User: A loop tryptophan, next to a leucine, marks this site on an RNA methyltransferase from Pseudomonadota.

The target, possibly one domain of the protein, is: MCLGIPMQVVEVDGAFAWCEGRGRRERLNILWLGETSPGDWVYAVLGQAREKLTEQRVAEINLALDGLAAALQGETNLDAYFPDLTPPR

The starting nanobody is: EVQLVESGGGLVQPGRSLTLSCAASGFTVSNDDMGWYRQAPGKQRELVAAIVGESTMYADSVKGRFTISRDNAKNSIYLQMNSLRPEDTALYYCARIRVVNRKLRHVWGQGTQVTVSS

Co-folded model of the target and the binder:
Amino acid sequence: MCLGIPMQVVEVDGAFAWCEGRGRRERLNILWLGETSPGDWVYAVLGQAREKLTEQRVAEINLALDGLAAALQGETNLDAYFPDLTPPR
Amino acid sequence: EVQLVESGGGLVQPGRSLTLSCAASGFTVSNDDMGWYRQAPGKQRELVAAIVGESTMYADSVKGRFTISRDNAKNSIYLQMNSLRPEDTALYYCARIRVVNRKLRHVWGQGTQVTVSS
Repeated sequence: MCLGIPMQVVEVDGAFAWCEGRGRRERLNILWLGETSPGDWVYAVLGQAREKLTEQRVAEINLALDGLAAALQGETNLDAYFPDLTPPR
Repeated sequence: EVQLVESGGGLVQPGRSLTLSCAASGFTVSNDDMGWYRQAPGKQRELVAAIVGESTMYADSVKGRFTISRDNAKNSIYLQMNSLRPEDTALYYCARIRVVNRKLRHVWGQGTQVTVSS
């Protein structure tokens, strides 16, 4: 299952919509949704808007995605920064 | 004045076929995007198939089994459903899909029940 991101509908263009989220601008197929309006939040996967999201759900997903990004950076950088932040013992 | 009337549903055994019809009035089916959606009990309505301009698209669960088509002379769309499975059991809706006031809107029919059961 591919990882999706929250995106906000900016402009509806027929069966597609321009959406923005997490620093991206993408054209998504919105036929999978019901009614769709500018301002709606959607879960974007592989060029498709899979479901509408409440603002609470957007915040939860973005927090989880931020945590994943931090974990990947921490896994990459953990040893490099750990001794620098603590005085010698 | 826009109306969509679905027909052709029924009770069928697994592996059989059905053809759903949707007769439109109050607009010309070739001028708008059209689709078939379905809703099983306790589930959200989901897209089954759509005609967008000259292209068709299908849900992964029905690809190779279902075919959407349009007959402009009859102002109708159809859904040919082959190799039916119990999980295809649902209320099937025809939909007109268009942008109204910058929003994607659907006009729905009343639906036709498809039940696939031994």

How do they meet?

Expert: Nothing here comes from an assay; structures and binding effects alike are predictions. Numbering is sequential along each chain, with no antibody scheme. In the binder's framework, Y37 hydrogen-bonds to the backbone of target L31, and L47 rests against target L31 and W32. CDR2 meets target A15, L31 and W32, while CDR3 follows the target loop from I30 to S37.

User: Binder D33 grazes target A15, K103 touches target S37, and R105 forms a salt bridge with target E35. Does D33V/K103H/R105W improve affinity?

Expert: No, predicted affinity drops. The candidate has no reliable placement, so its contacts are unknown. Tryptophan cannot keep the salt bridge, though any of these mutations could contribute.

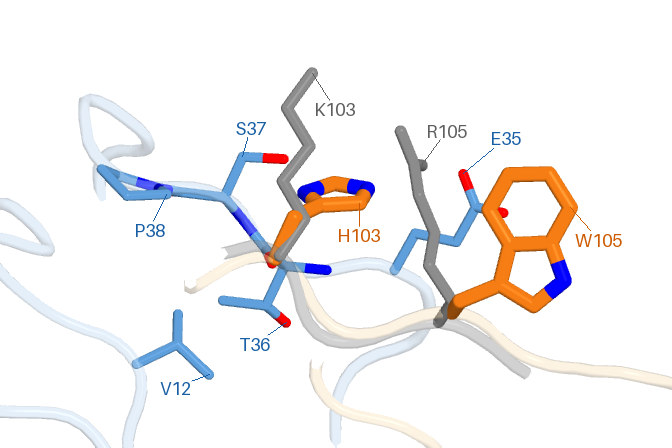
K103H and R105W are overlaid on the template's pose near target E35 and S37, with old side chains gray, new ones orange and target residues blue. These views use one predicted model apiece and draw its polar contacts as dashes; the text follows the consensus of the predictions, so the two can differ.

User: Binder R102 brushes target V10, V12 and P38. Should R102Y/K103E/R105P be avoided?

Expert: Yes, modelled binding drops, and the pose is uncertain. CDR3 loses three positive charges, including the partner of target E35, and proline may distort its backbone.

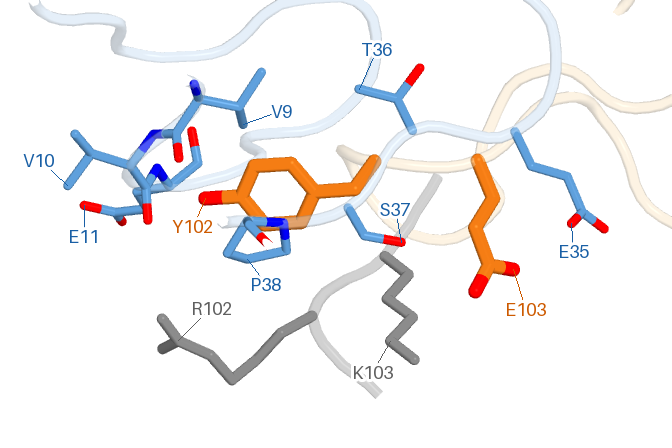
R102Y and K103E are overlaid on the template's pose near target V10, S37 and P38.

User: Binder L104 lies against target I30 and shares a backbone hydrogen bond with target T36. Would K103A/L104P/R105L be a step backward?

Expert: Yes, binding is predicted to worsen, with no clear docking. Proline lacks an amide hydrogen and may upset that backbone pairing, while leucine offers target E35 no charge.

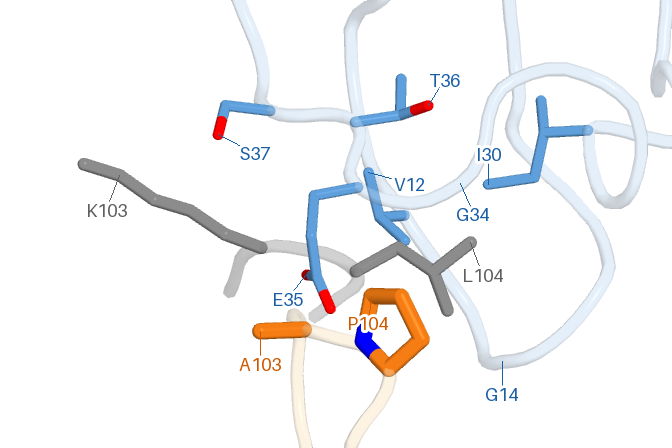
L104P and K103A appear with target I30, T36 and S37.

User: Binder H106 sits against target G34. What's the verdict on R102K/K103P/H106Y?

Expert: Unfavourable, with weaker predicted binding and an unresolved interface. Proline could bend CDR3 away from the target, but this candidate cannot separate the three effects. The starting design remains the template.

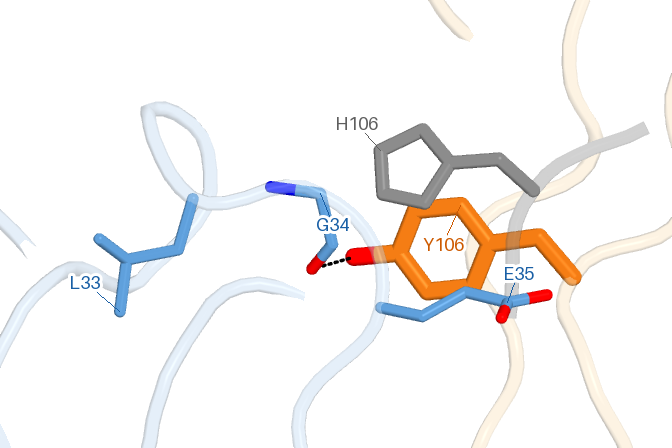
H106Y appears with target L33, G34 and E35.

User: Binder V52 touches target A15, I97 target L31, and L104 target I30. Does V52I/I97L/L104Y weaken or strengthen the grip?

Expert: It strengthens the predicted grip, and this becomes the template. Binder I52 reaches both target A15 and L31. Y104 keeps the leucine's contacts and adds target G14, A15 and L31. Binder L97 only skims target L31, and V99 eases off target V12. Broader nonpolar coverage may outweigh those losses, though no single mutation can take the credit.

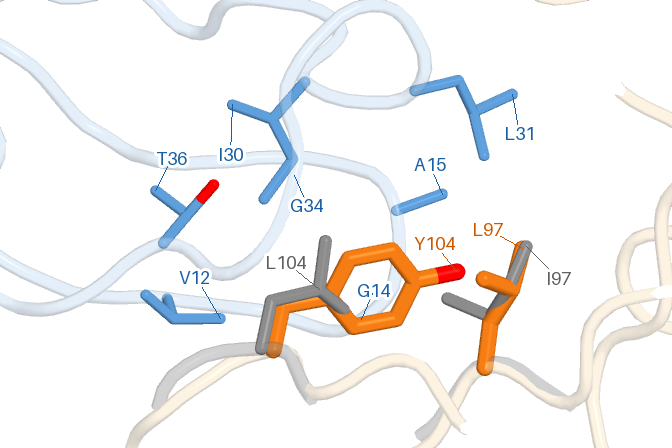
L104Y and I97L appear with target G14, A15, I30 and L31.

User: Binder M57 leans on target L31, which L97 skims, and R105 still pairs with target E35. If the template acquires M57T/L97N/R105Y, which way does binding move?

Expert: Downward, the prediction suggests, with no dependable pose. Smaller polar residues probably suit the greasy target L31 poorly, and tyrosine cannot form a salt bridge.

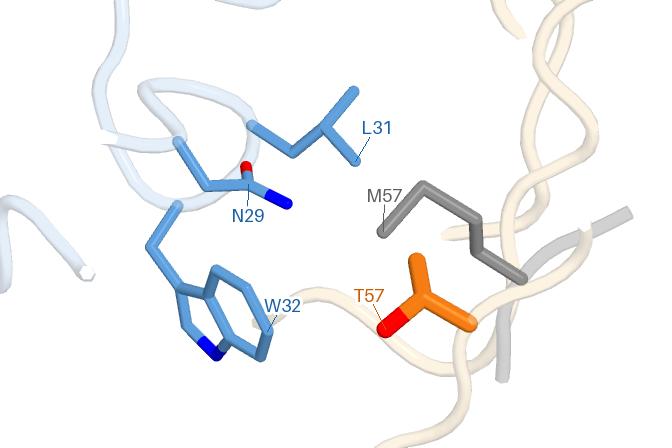
M57T appears with target N29, L31 and W32.

User: Binder I52 contacts target A15 and L31. Can you tell me whether I52R improves affinity?

Expert: No, computed affinity drops sharply, and no convincing complex emerges. This mutation stands alone, and the likely problem is a long, charged side chain pressed against a nonpolar patch.

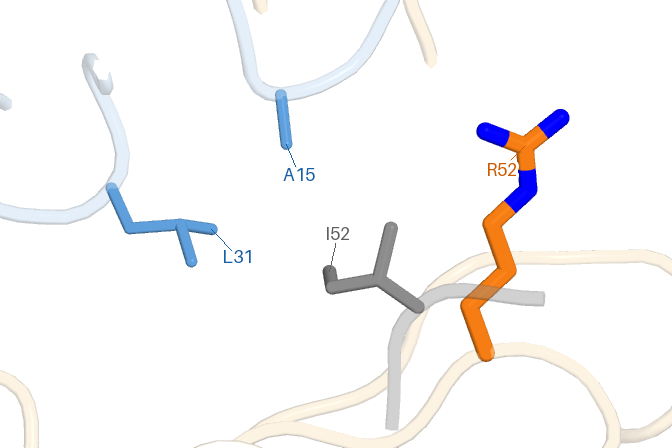
I52R is overlaid on the template's pose beside target A15 and L31.

User: Binder Y104 spreads over target V12, G14, A15, I30 and L31. Should I52R/Y104W/R105Y be avoided?

Expert: Yes, predicted binding falls steeply, leaving the contacts undetermined. I52R could account for that by itself, so this says little about tryptophan at binder position 104.

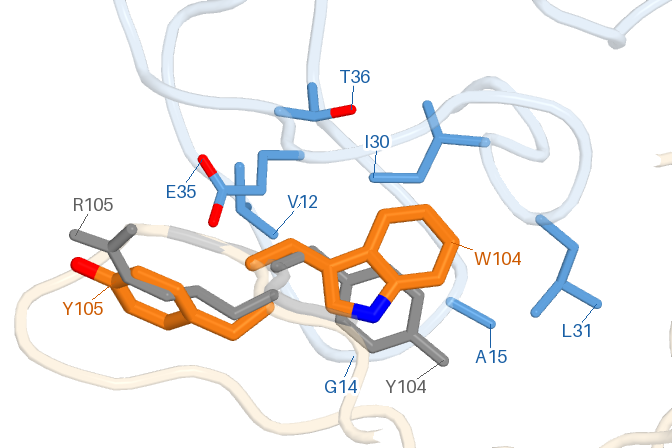
Y104W and R105Y appear with target A15, I30, E35 and T36.

User: Binder V99 lightly touches target V12 and G14, as R102 does target V12 and P38. Would V99L/R102W/R105T be a step backward?

Expert: Yes, modelled binding is much worse, and the binder finds no settled position. Added bulk at the rim and loss of the charge facing target E35 are both plausible causes.

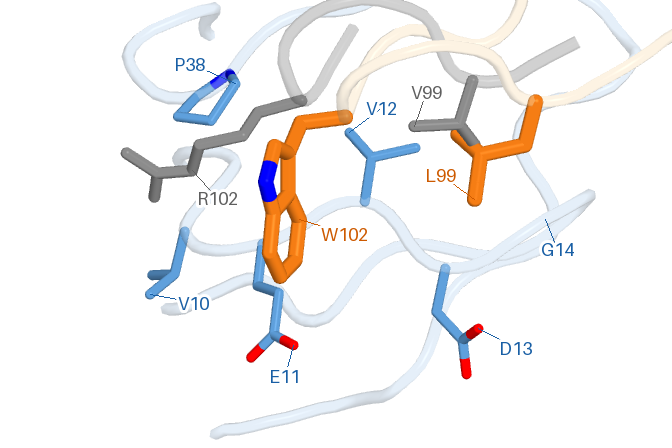
R102W and V99L appear with target V12, G14 and P38.

User: What's the verdict on H106Y alone, replacing the binder histidine against target G34?

Expert: Very favourable: predicted binding improves greatly, and this becomes the template. Binder Y106 lies against target G34 and E35, hydrogen-bonds to the backbone of target L31, and makes a backbone hydrogen bond to target E35. Binder R105 loses its packing there but keeps the salt bridge. Tyrosine's longer reach and hydroxyl probably suit this loop's exposed backbone. The earlier loss with R102K/K103P/H106Y may therefore stem from the other two mutations.

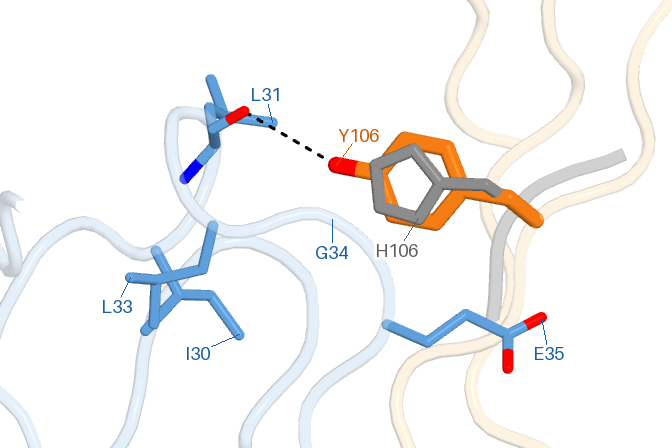
H106Y appears with target L31, G34 and E35.

User: Binder I52 and Y104 both cover target A15 and L31, and R105 bridges to target E35. Does I52V/Y104L/R105K weaken or strengthen the grip?

Expert: It strengthens the modelled grip, so this candidate is the new template. Binder V52 and L104 return to their original, narrower contacts. K105 both packs against target E35 and forms the salt bridge, while Y106 loses its backbone hydrogen bond to that residue. Lysine may fit better beside the tyrosine, but it is not isolated here, and the contacts do not fully explain the gain.

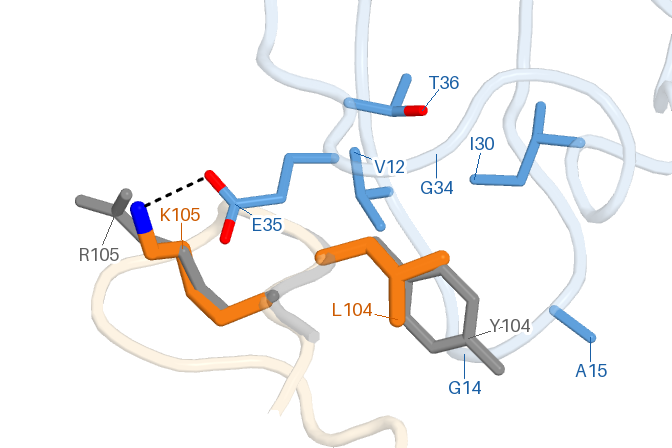
Y104L and R105K appear with target I30, E35 and T36.

User: Binder V52 meets target A15, V99 grazes target V12 and G14, and K105 pairs with target E35. With V52M/V99I/K105N, which way would binding move?

Expert: Far downward, by prediction, with no trustworthy arrangement. Asparagine gives up the charge pair, and the two larger side chains may add crowding.

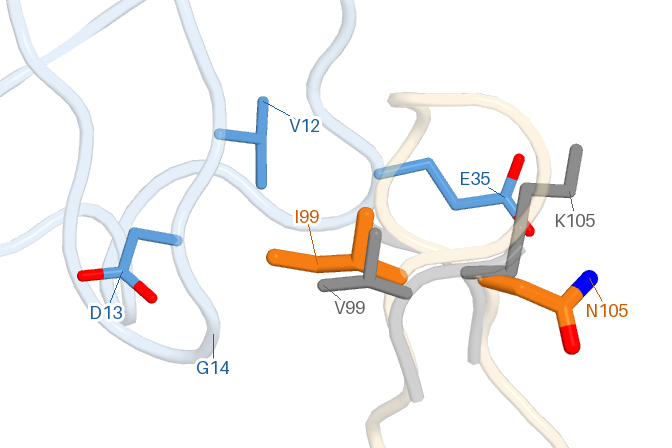
V99I and K105N are overlaid on the template's pose near target V12, G14 and E35.

User: Binder K103 rests on target S37, and L104 on target I30. Does V99T/K103L/L104H improve affinity?

Expert: No, predicted affinity drops heavily, and the new contacts cannot be read. Histidine may be too polar for target I30, which accommodates leucine or tyrosine, although the other mutations could matter as much.

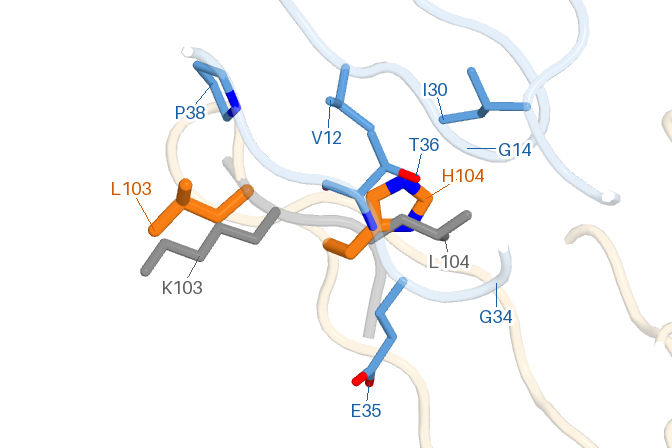
L104H and K103L appear with target I30, T36 and P38.

User: Binder R102 only brushes target V12 and P38. Should R102W be avoided?

Expert: Yes, computed binding plunges, and the pose becomes doubtful. Such light contacts do not explain it. Arginine may help through the shape of CDR3 or longer-range attraction to acidic target residues.

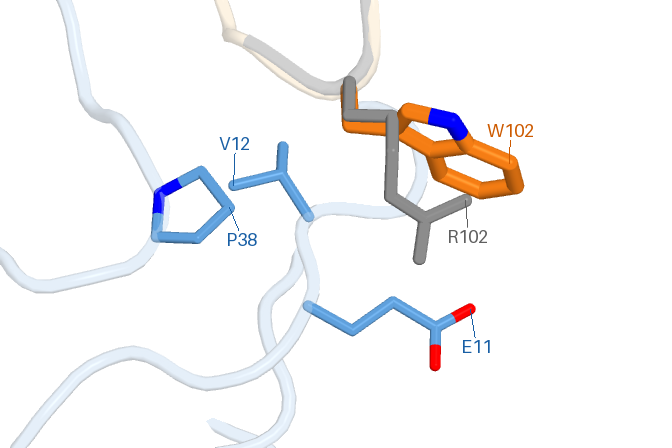
R102W appears with target E11, V12 and P38.

User: Binder D33, in CDR1, just reaches target G14 and A15. Would D33Y be a step backward?

Expert: Yes, a long one for predicted binding, with no well-defined complex. Again the contacts offer little explanation; perhaps there is no room for a ring.

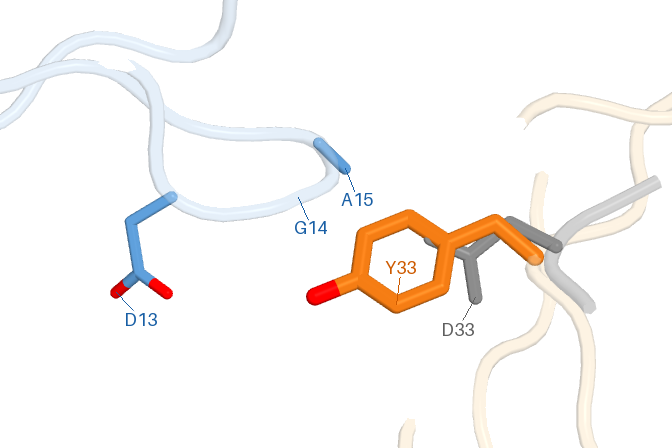
D33Y appears with target D13, G14 and A15.

User: What's the verdict on K103P, replacing the binder lysine against target S37?

Expert: Unfavourable, with much weaker predicted binding and no secure placement. Proline may strain the neighbouring backbone pairing between binder L104 and target T36. That could also explain the result for R102K/K103P/H106Y.

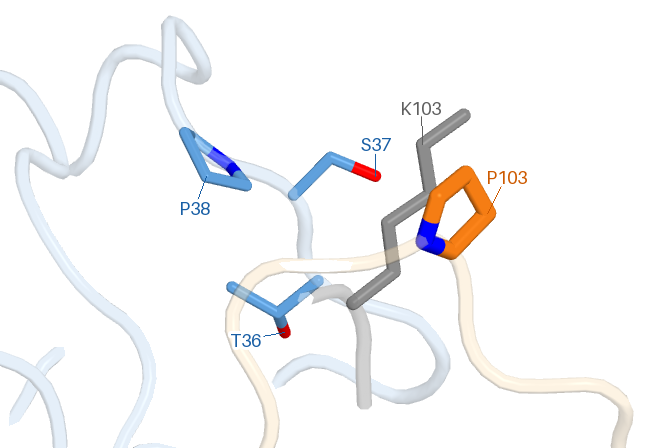
K103P is overlaid on the template's pose beside target T36, S37 and P38.

User: Which design comes out best overall?

Expert: The current template, which differs from the start by I97L/R105K/H106Y. It is predicted to bind far better, with a confidently modelled interface.

Its sequence is: EVQLVESGGGLVQPGRSLTLSCAASGFTVSNDDMGWYRQAPGKQRELVAAIVGESTMYADSVKGRFTISRDNAKNSIYLQMNSLRPEDTALYYCARLRVVNRKLKYVWGQGTQVTVSS

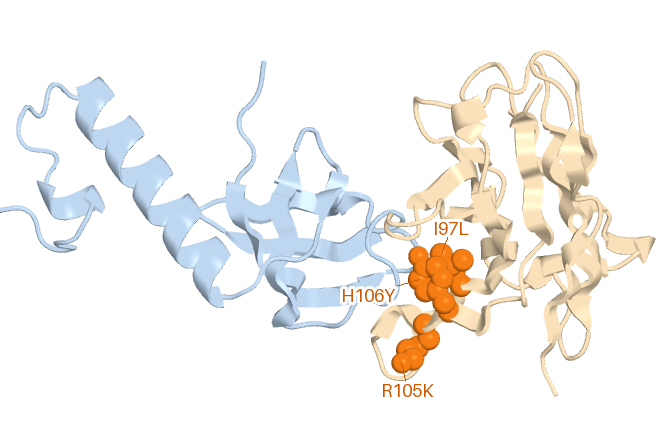
The whole final complex shows the target in pale blue, the binder in pale orange, and the I97L, R105K and H106Y side chains as orange spheres.

User: What does this target want from a binder?

Expert: The predictions favour nonpolar packing combined with hydrogen bonds to the target's loop backbone. Binder Y37 bonds to target L31, L47 covers target L31 and W32, and M57 now meets target F16. Binder position 52 suits valine or isoleucine against target A15.

In CDR3, they favour lysine at 103 against target S37, and leucine or tyrosine at 104 against target I30, with its backbone paired to target T36. Position 105 appears to want a positive charge for target E35: every candidate lacking one fares worse, though each carries other mutations. Tyrosine at 106, against target G34 and E35, is the one isolated gain.

They disfavour arginine at binder position 52, proline at 103, tryptophan at 102 and tyrosine at 33, even though the original residues at those last two positions hardly touch the target.